# Nanobody mutations at the surface of a VapC9 PIN-like domain

The target is a VapC9 PIN-like domain-containing protein from Candidatus Micrarchaeota. The site is a largely helical surface where aliphatic side chains lie among polar and basic ones, with a strand at its edge. The binder is a 113-residue nanobody (VHH).

Target sequence: MLEAVLDTNFLMLAHQFHVDIFGELRELLGGYKAVTCEGVIRELQRLSLEKGDDSAAARYALKMLKMREVEVKSNAGEVDEWILEYCAKKGAVACTVDKELVEKLKKEGVRVVVLRGKSRLQLA

Starting nanobody: QVQLVESGGGLVQPGRSLRLSCAASGYPVDLFGNAWYRQAPGKQRELVASIDFLGKINYADSVKGRFTISRDNGKNTVYLQMNSLKPEDTAVYYCNVVEGDYWGQGTQVTVSS

Computed backbone of the complex, before any changes:
């Protein structure tokens, strides 16, 4: 089954822009399995304890990950490096809005989902 | 503001049970790792039980089979059920938010004849 790997900043889009990221991914990809890693969870947890709008977005993201039962993988090293290696090796789709990571993923032939116009997901 | 308040400690006889509570505020308990630690006089603080974001539980060997960690998301509270208590369980028990390194003030458990 096709896997879609969710990055921290991508998960926060649901609250920040009122986007149904899981529904949009289904519409864009069809059948898929949502996946993330422990490093993303830790980053969301850290953000959720900070003051400001990022805290609310991070808490919402954590609740979505639990409610949707997103699979959480153990990651060695940094999150961005893990995403790159995992997606390239498994043929997974990466979901991120980090421009630098998007460029690296595309160079490895990994399909990338990004947010367009603050409302829709699309392949980059 | 993260705050953790432990309660439920006391003086009990060996073989009895106690249930500790950690009332949390400033964060949802189910979105973080939660742990119970204990510290006996003259000893270092030691991990007793933990439950992570996904609900995975770990226990210290010395309490496995006797203690149970759990949480009630509706009350935003973490629990430690302590059965078959022994004198060596005598300590101040602290709850902790693993990722944020936040601690409560502790609650005393004394197990003595």
């Amino acid at each position: 089954m096709l896997e879609a790997v969710l990055d921290t900043n991508f998960l926060m889009l649901a609250h920040q822009f009122h986007v149904d990221i899981f529904g949009e991914l289904r519409e864009l990809l069809g059948g898929y399995k949502a996946v993330t890693c422990e490093g993303v969870i830790r980053e969301l947890q850290r953000l959720s304890l900070e003051k400001g709008d990022d805290s609310a977005a991070a808490r919402y993201a954590l609740k979505m990950l639990k409610m949707r039962e997103v699979e959480v993988k153990s990651n060695a090293g940094e999150v961005d490096e893990w995403i790159l290696e995992y997606c390239a090796k498994k043929g997974a789709v990466a979901c991120t809005v980090d421009k630098e990571l998007v460029e690296k993923l595309k160079k490895e032939g990994v399909r990338v989902v990004v947010l367009r116009g603050k409302s829709r997901l699309q392949l980059a | 503001q993260v705050q953790l308040v432990e309660s439920g400690g006391g003086l009990v006889q060996p073989g009895r049970s106690l249930r500790l509570s950690c009332a949390a505020s400033g964060y949802p308990v189910d979105l973080f790792g939660n742990a119970w630690y204990r510290q006996a006089p003259g000893k270092q603080r030691e991990l007793v039980a933990s439950i992570d974001f996904l609900g995975k539980i770990n226990y210290a060997d010395s309490v496995k089979g006797r203690f149970t960690i759990s949480r009630d998301n509706g009350k935003n509270t973490v629990y430690l059920q302590m059965n078959s208590l022994k004198p060596e369980d005598t300590a101040v028990y602290y709850c902790n938010v693993v990722e944020g390194d936040y601690w409560g003030q502790g609650t005393q458990v004394t197990v003595s004849s």

All structures and outcomes here are computed predictions, and none has been measured in a laboratory. Numbering runs sequentially along each chain, without an antibody numbering scheme.

At the start, the binder's CDR1 lies across target Q45, L49, R59, L62, K63 and K66. Its CDR2 reaches target I41, L62, K66 and V72, and its CDR3 meets target Q45. Every mutation is in the binder. Each mutant is compared with the reference, the best design so far, which is initially the starting nanobody.

## F32Y/E99Y

F32Y/E99Y is predicted to destabilize the complex. In CDR1, Y32 keeps the phenylalanine's contacts with target Q45 and L49 and adds a hydrogen bond to target S48. In CDR3, Y99 reaches target R46 but gives up the glutamate's hydrogen bond to target Q45, while binder L31 loses target R59. These losses may outweigh the gains, though neither mutation can be blamed alone.

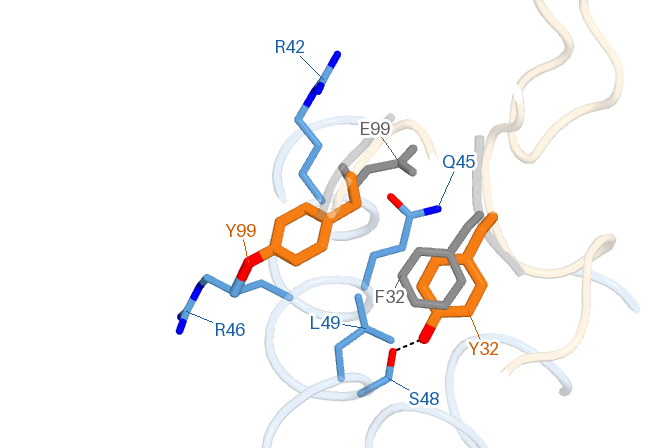
F32Y/E99Y near target Q45, R46, S48 and L49, with old side chains in gray, new ones in orange and target residues in blue. The close-ups each come from a single predicted structure, whose polar contacts are dashed; the discussion ignores those that don't recur across predictions.

## P28E/V98N

P28E/V98N is predicted to stabilize the complex and becomes the reference. In CDR1, a proline resting against target R59 gives way to a glutamate that forms a salt bridge with target K63. Position 98 in CDR3 makes no consistent contact before or after. The charge pair is the likelier explanation, but an indirect effect of N98 remains possible.

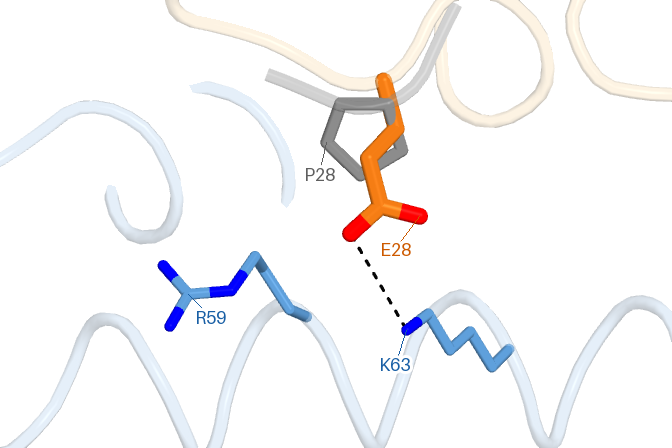
P28E with target R59 and K63.

## D30N/L31Y

With D30N/L31Y, the prediction is a less stable complex. Both CDR1 positions appear to gain: N30 adds a hydrogen bond to target K66, and Y31 extends the leucine's contacts with target L62 and K63 to K66. However, the salt bridge from binder E28 to target K63 disappears. The larger ring may shift the loop, and N30 removes a negative charge beside a basic surface.

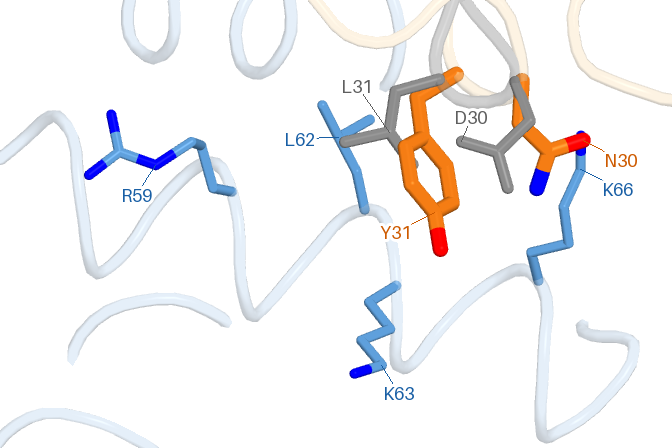
D30N/L31Y with target R59, L62, K63 and K66.

## F32G/E99D

F32G/E99D is predicted to destabilize the complex severely. Glycine removes the ring that covered target Q45 and L49, and the shorter D99 only grazes Q45. New contacts elsewhere, including a salt bridge from binder E28 to target R59, evidently do not compensate. The space left by the ring is a plausible main cost.

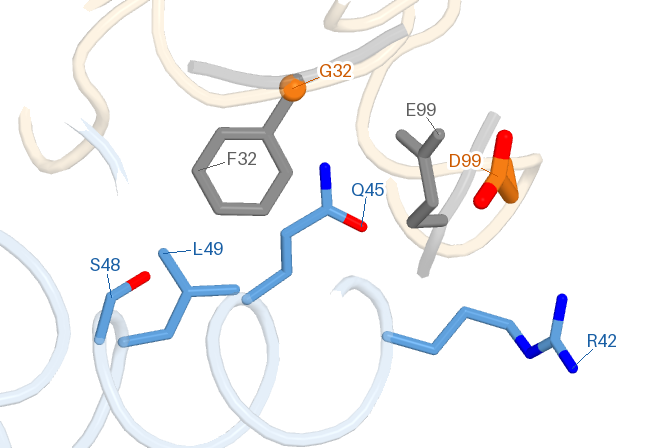
F32G/E99D with target R42, Q45, S48 and L49.

## G26Y/E99Q

G26Y/E99Q leaves predicted stability essentially unchanged, and the reference stays. Position 26 in CDR1 only brushes target L49, whether glycine or tyrosine. Q99 keeps its contact with target Q45 and adds R46. Unless the two effects cancel, the negative charge at binder position 99 is dispensable here.

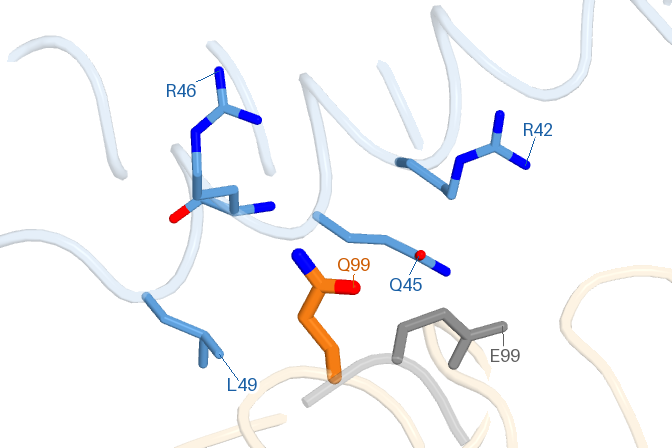
E99Q with target R42, Q45, R46 and L49.

## F32Y/G33N/D101M

The triple mutant F32Y/G33N/D101M is predicted to stabilize the complex, and all three mutations enter the reference. Y32 hydrogen-bonds to target S48 and now touches target L62 as well as Q45 and L49. In CDR3, where D101 had no lasting contact, the flexible, nonpolar M101 lies against target R46, L49 and E50. N33 hardly reaches the target.

Nearby, binder Y27 gains target L49, binder L31 gains target K66, and binder N98 hydrogen-bonds to target Q45. The interface seems to close up as a whole. Since F32Y also appeared in a destabilized mutant, its companions matter.

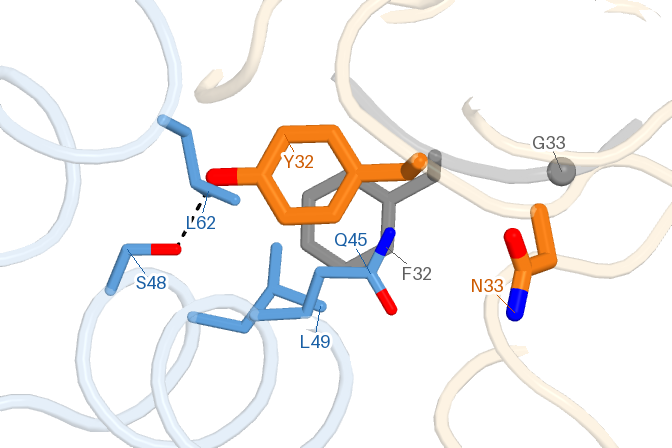
F32Y/G33N with target Q45, S48, L49 and L62.

## E28A/Y32Q

A destabilized complex is predicted for E28A/Y32Q. Alanine abolishes the salt bridge to target K63. Q32 preserves the hydrogen bond to target S48 and the contacts with Q45 and L49, but misses L62. Binder N98 also loses its hydrogen bond to target Q45, although binder N33 gains one. Keeping the S48 bond is not enough to offset these changes.

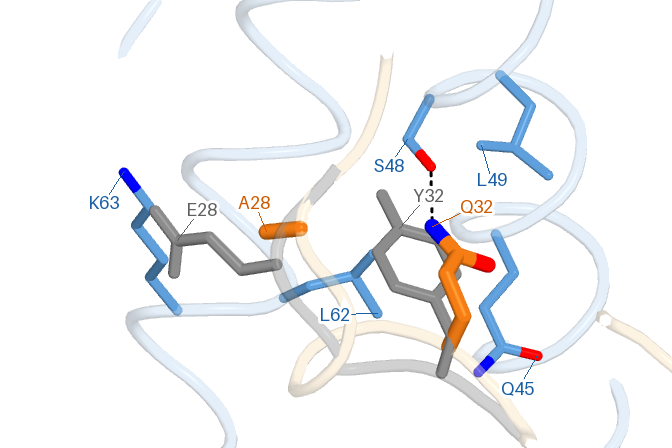
E28A/Y32Q with target Q45, S48, L49, L62 and K63.

## L31K/F53M/Y102F

L31K/F53M/Y102F brings a large predicted destabilization. K31 places a positive charge beside target K63 and loses target L62 and K66, and the binder's E28 salt bridge breaks. In CDR2, M53 no longer reaches target I41. In CDR3, F102 trades a hydrogen bond to the backbone of target L49 for side-chain packing. Charge repulsion and a less complete hydrophobic fit could both contribute.

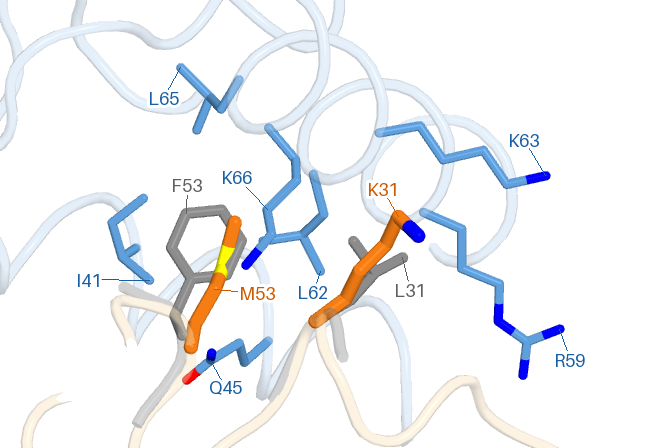
L31K/F53M with target I41, Q45, L62, K63 and K66.

## Y32F/L54G

Y32F/L54G is expected to destabilize the complex. Without its hydroxyl, residue 32 cannot hydrogen-bond to target S48, and it also loses target L62. Glycine at 54 in CDR2 removes the nonpolar contact with target V72. Binder Y27 and N98 lose their packing against target L49 too, which suggests a loosening beyond the mutated positions.

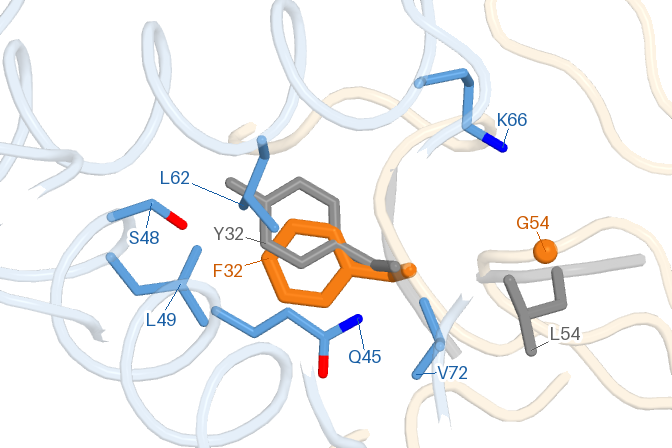
Y32F/L54G with target S48, L49, L62 and V72.

## E28D/Y102R

E28D/Y102R has no appreciable effect on predicted stability and is not carried forward. D28 still forms the salt bridge with target K63, and R102 still hydrogen-bonds to the backbone of target L49. Both substitutions preserve the interaction while changing the side chain, which probably explains the tolerance.

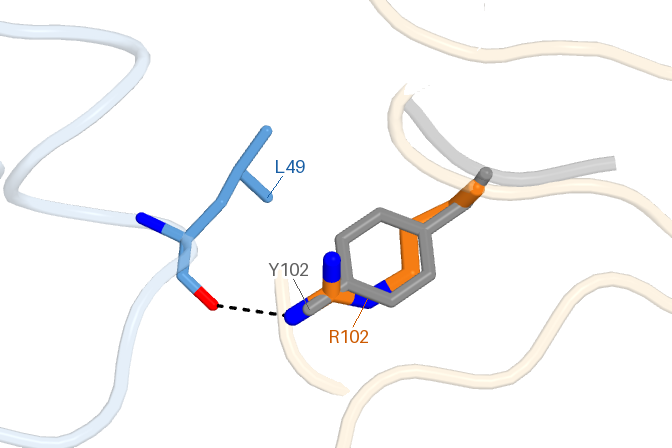
Y102R with target L49.

## Y32F/N98V

Restoring two starting residues with Y32F/N98V is predicted to destabilize the complex. F32 again loses target S48 and L62. V98 cannot make the asparagine's hydrogen bond to target Q45 and only skims L49, from which binder M101 and Y102 also disengage. Binder D52 comes near the like-charged target E38. N98, which began without a consistent contact, may by now help position CDR3.

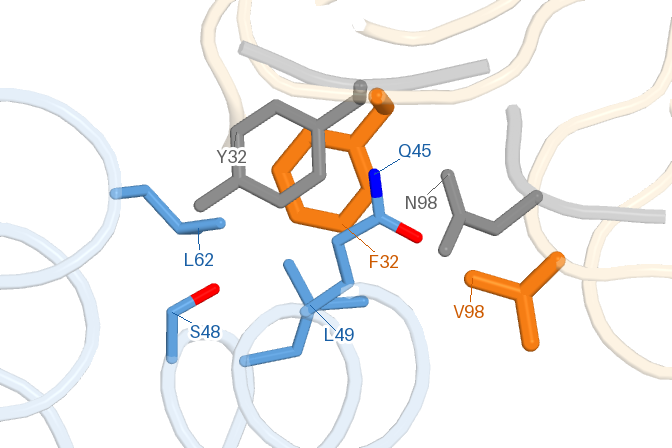
Y32F/N98V with target Q45, S48, L49 and L62.

## L31F/F53I

For L31F/F53I, the predicted destabilization is large. F31 retains all of the leucine's partners, so its contacts reveal no penalty. I53 keeps target I41 and the backbone hydrogen bond with K66, but no longer packs against L62 or K66. A short, branched side chain seems unable to span the patch that the phenyl ring covers, though crowding by F31 cannot be excluded.

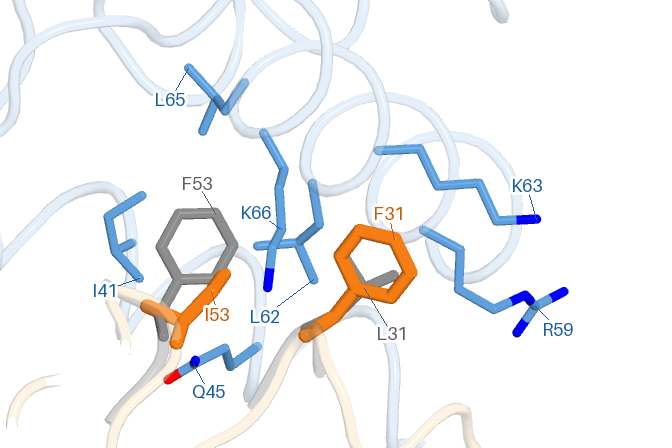
L31F/F53I with target I41, L62, K63 and K66.

## E28M/Y32G

E28M/Y32G is predicted to destabilize the complex sharply. M28 touches target K63 but has no charge to pair with it. G32 gives up target S48, L49 and L62 and scarcely meets Q45, while binder L31 loses target K66. Both mutants with glycine at 32 fare very poorly, consistent with a need for bulk there.

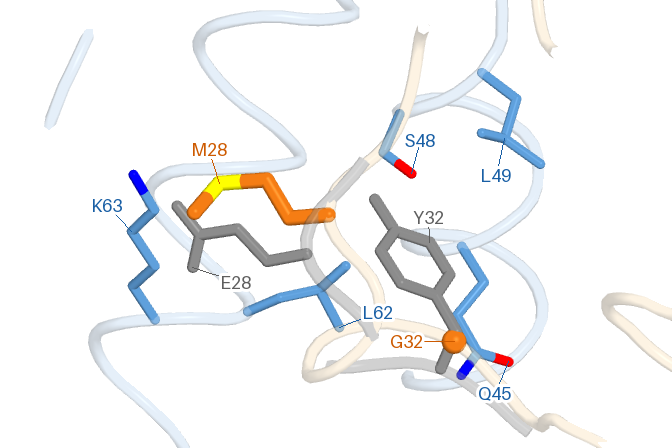
E28M/Y32G with target Q45, S48, L49, L62 and K63.

## F53P/Y102L

With F53P/Y102L, the modelled complex is far less stable. Proline loses the ring's contacts with target I41, L62 and K66, along with the backbone hydrogen bond to K66. It may also distort CDR2, since binder L54 leaves target V72. L102 has no side-chain donor for the backbone of target L49. A new salt bridge from binder D30 to target K66 does not rescue the mutant.

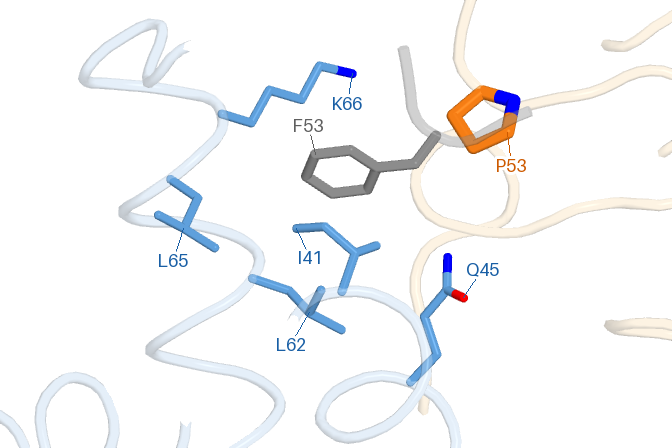
F53P with target I41, Q45, L62, L65 and K66.

## Y32A/V97E

Y32A/V97E is predicted to destabilize the complex. Alanine gives up nearly all the tyrosine's contacts, while position 97 in CDR3 stays at the fringe of target L49. Binder N33 and E99 pick up contacts with target Q45 as binder N98 loses its own. The neighbors appear to rearrange around the missing ring without replacing it.

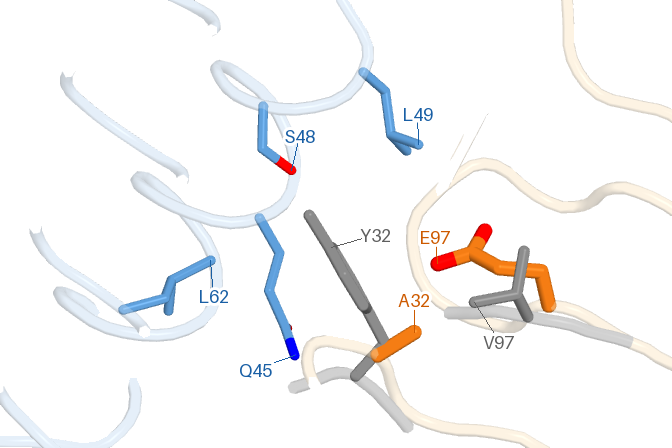
Y32A/V97E with target Q45, S48, L49 and L62.

## Y27F/L31I

Although chemically conservative, Y27F/L31I is predicted to destabilize the complex. In CDR1, F27 touches target L49 as the tyrosine does. I31 keeps target L62 but loses K63 and K66, and binder Y32 and N98 lose packing as well. Isoleucine branches closer to the backbone than leucine, so side-chain shape may matter at 31 in addition to hydrophobicity.

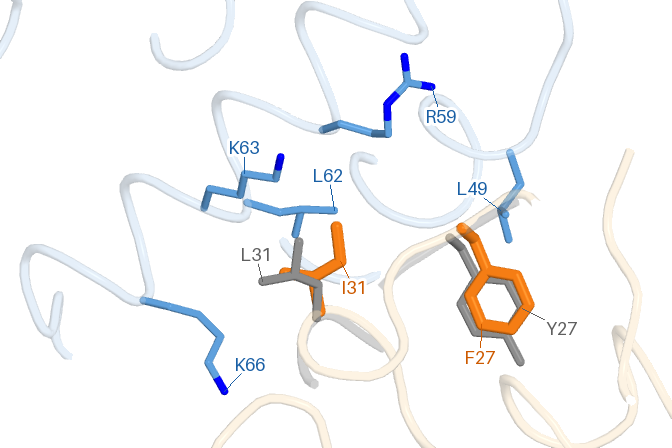
Y27F/L31I with target L49, L62, K63 and K66.

## L54V/E99Y

L54V/E99Y is predicted to stabilize the complex and takes over as the reference. V54 still touches target V72, and binder F53 now reaches target L65 and V72, perhaps because its smaller neighbor lets it settle closer. Y99 lies against target R42, whereas E99 had no consistent partner. Binder N98 loses its hydrogen bond to target Q45.

Either mutation could account for the gain. E99Y earlier cost a hydrogen bond from E99 to target Q45, but in this background there is no such bond to sacrifice.

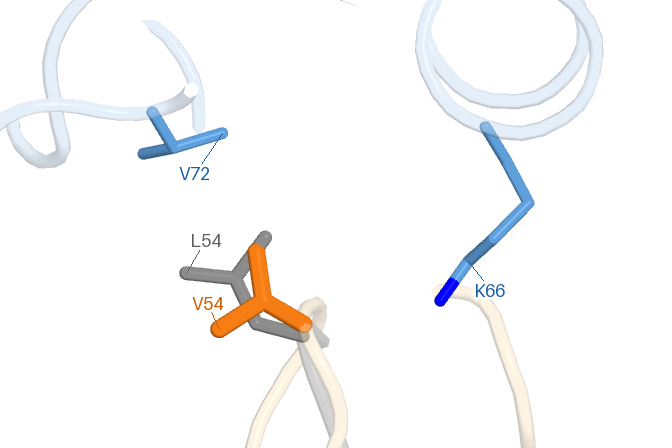
L54V with target K66 and V72.

## N98Y/Y99A

A strong destabilization is predicted for N98Y/Y99A. Y98 adds target R46 to the asparagine's contacts with Q45 and L49, while A99 loses target R42. Binder M101 comes away from target R46 and L49, and binder Y27 from L49. The ring at 98 may be displacing its neighbors, so its extra contact could come at their expense.

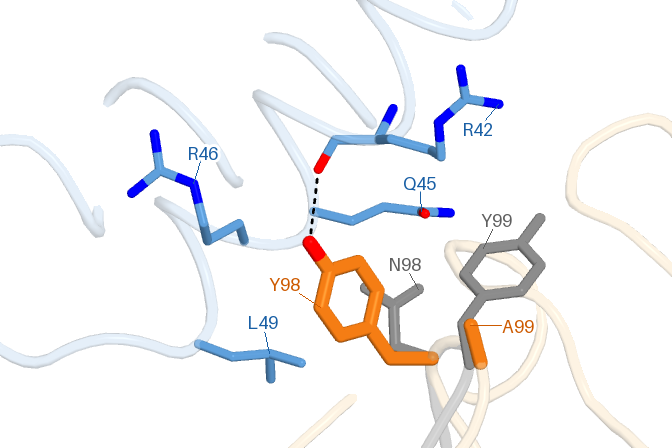
N98Y/Y99A with target R42, Q45, R46 and L49.

## Y27L/L31I/Y32R

Y27L/L31I/Y32R is predicted to destabilize the complex greatly. L27 all but loses target L49, and I31 again loses target K66. R32 hydrogen-bonds to target S48 and the Q45 backbone, but misses L62 and brings positive charge to an already basic site. Binder N98 and M101 also shed contacts. Even with a new salt bridge from binder E28 to target R59, polar bonds seem a poor substitute for the lost packing.

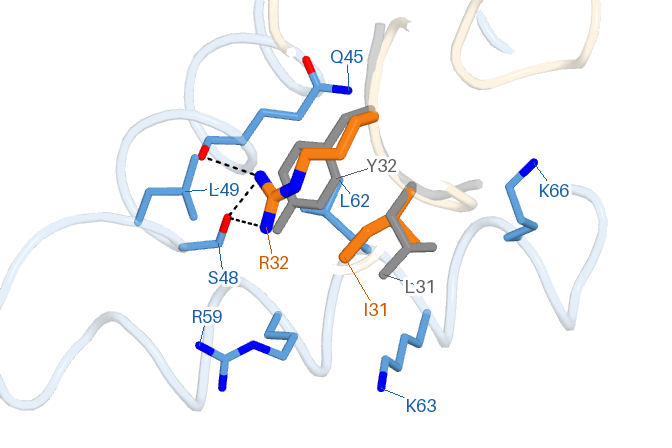
L31I/Y32R with target Q45, S48, L49, L62 and K66.

## The resulting design

The best design carries P28E/F32Y/G33N/L54V/V98N/E99Y/D101M. Its complex is predicted to be far more stable than the starting one, and its interface is modelled with confidence.

Final nanobody: QVQLVESGGGLVQPGRSLRLSCAASGYEVDLYNNAWYRQAPGKQRELVASIDFVGKINYADSVKGRFTISRDNGKNTVYLQMNSLKPEDTAVYYCNVNYGMYWGQGTQVTVSS

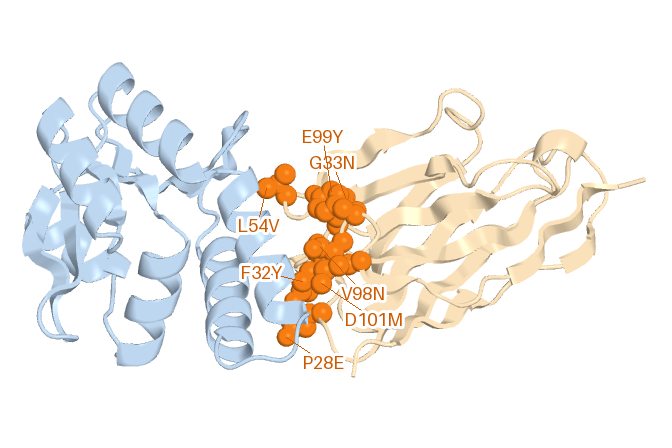
The whole final complex, with the target in pale blue, the binder in pale orange and side chains that differ from the start as orange spheres.

## What this target wants from a binder

The predictions favor a closely fitted core of binder L31, Y32 and F53, although every mutant changes several residues and individual roles remain inferences. Leucine at 31 fits against target L62, K63 and K66, and every mutant replacing it is predicted to be less stable. Tyrosine at 32 combines a ring against target Q45, L49 and L62 with a hydroxyl for S48. Phenylalanine at 53 spans target I41, L62, L65, K66 and V72.

Around this core, the predictions favor an acid at binder position 28 for target K63, either glutamate or aspartate, and a compact nonpolar residue at 54 for target V72. Binder Y27, N98 and M101 gather around target L49, with Y99 against target R42. A hydrogen-bond donor such as tyrosine or arginine suits binder position 102, facing the backbone of target L49. Framework R71 of the binder remains near the like-charged target K66, and no mutant tests it.

The predictions argue against shrinking binder residues 32 or 53, placing positive charge at 31 or 32, and adding a bulky ring at 31 or 98. They favor additional contacts mainly when the neighboring residues keep their packing.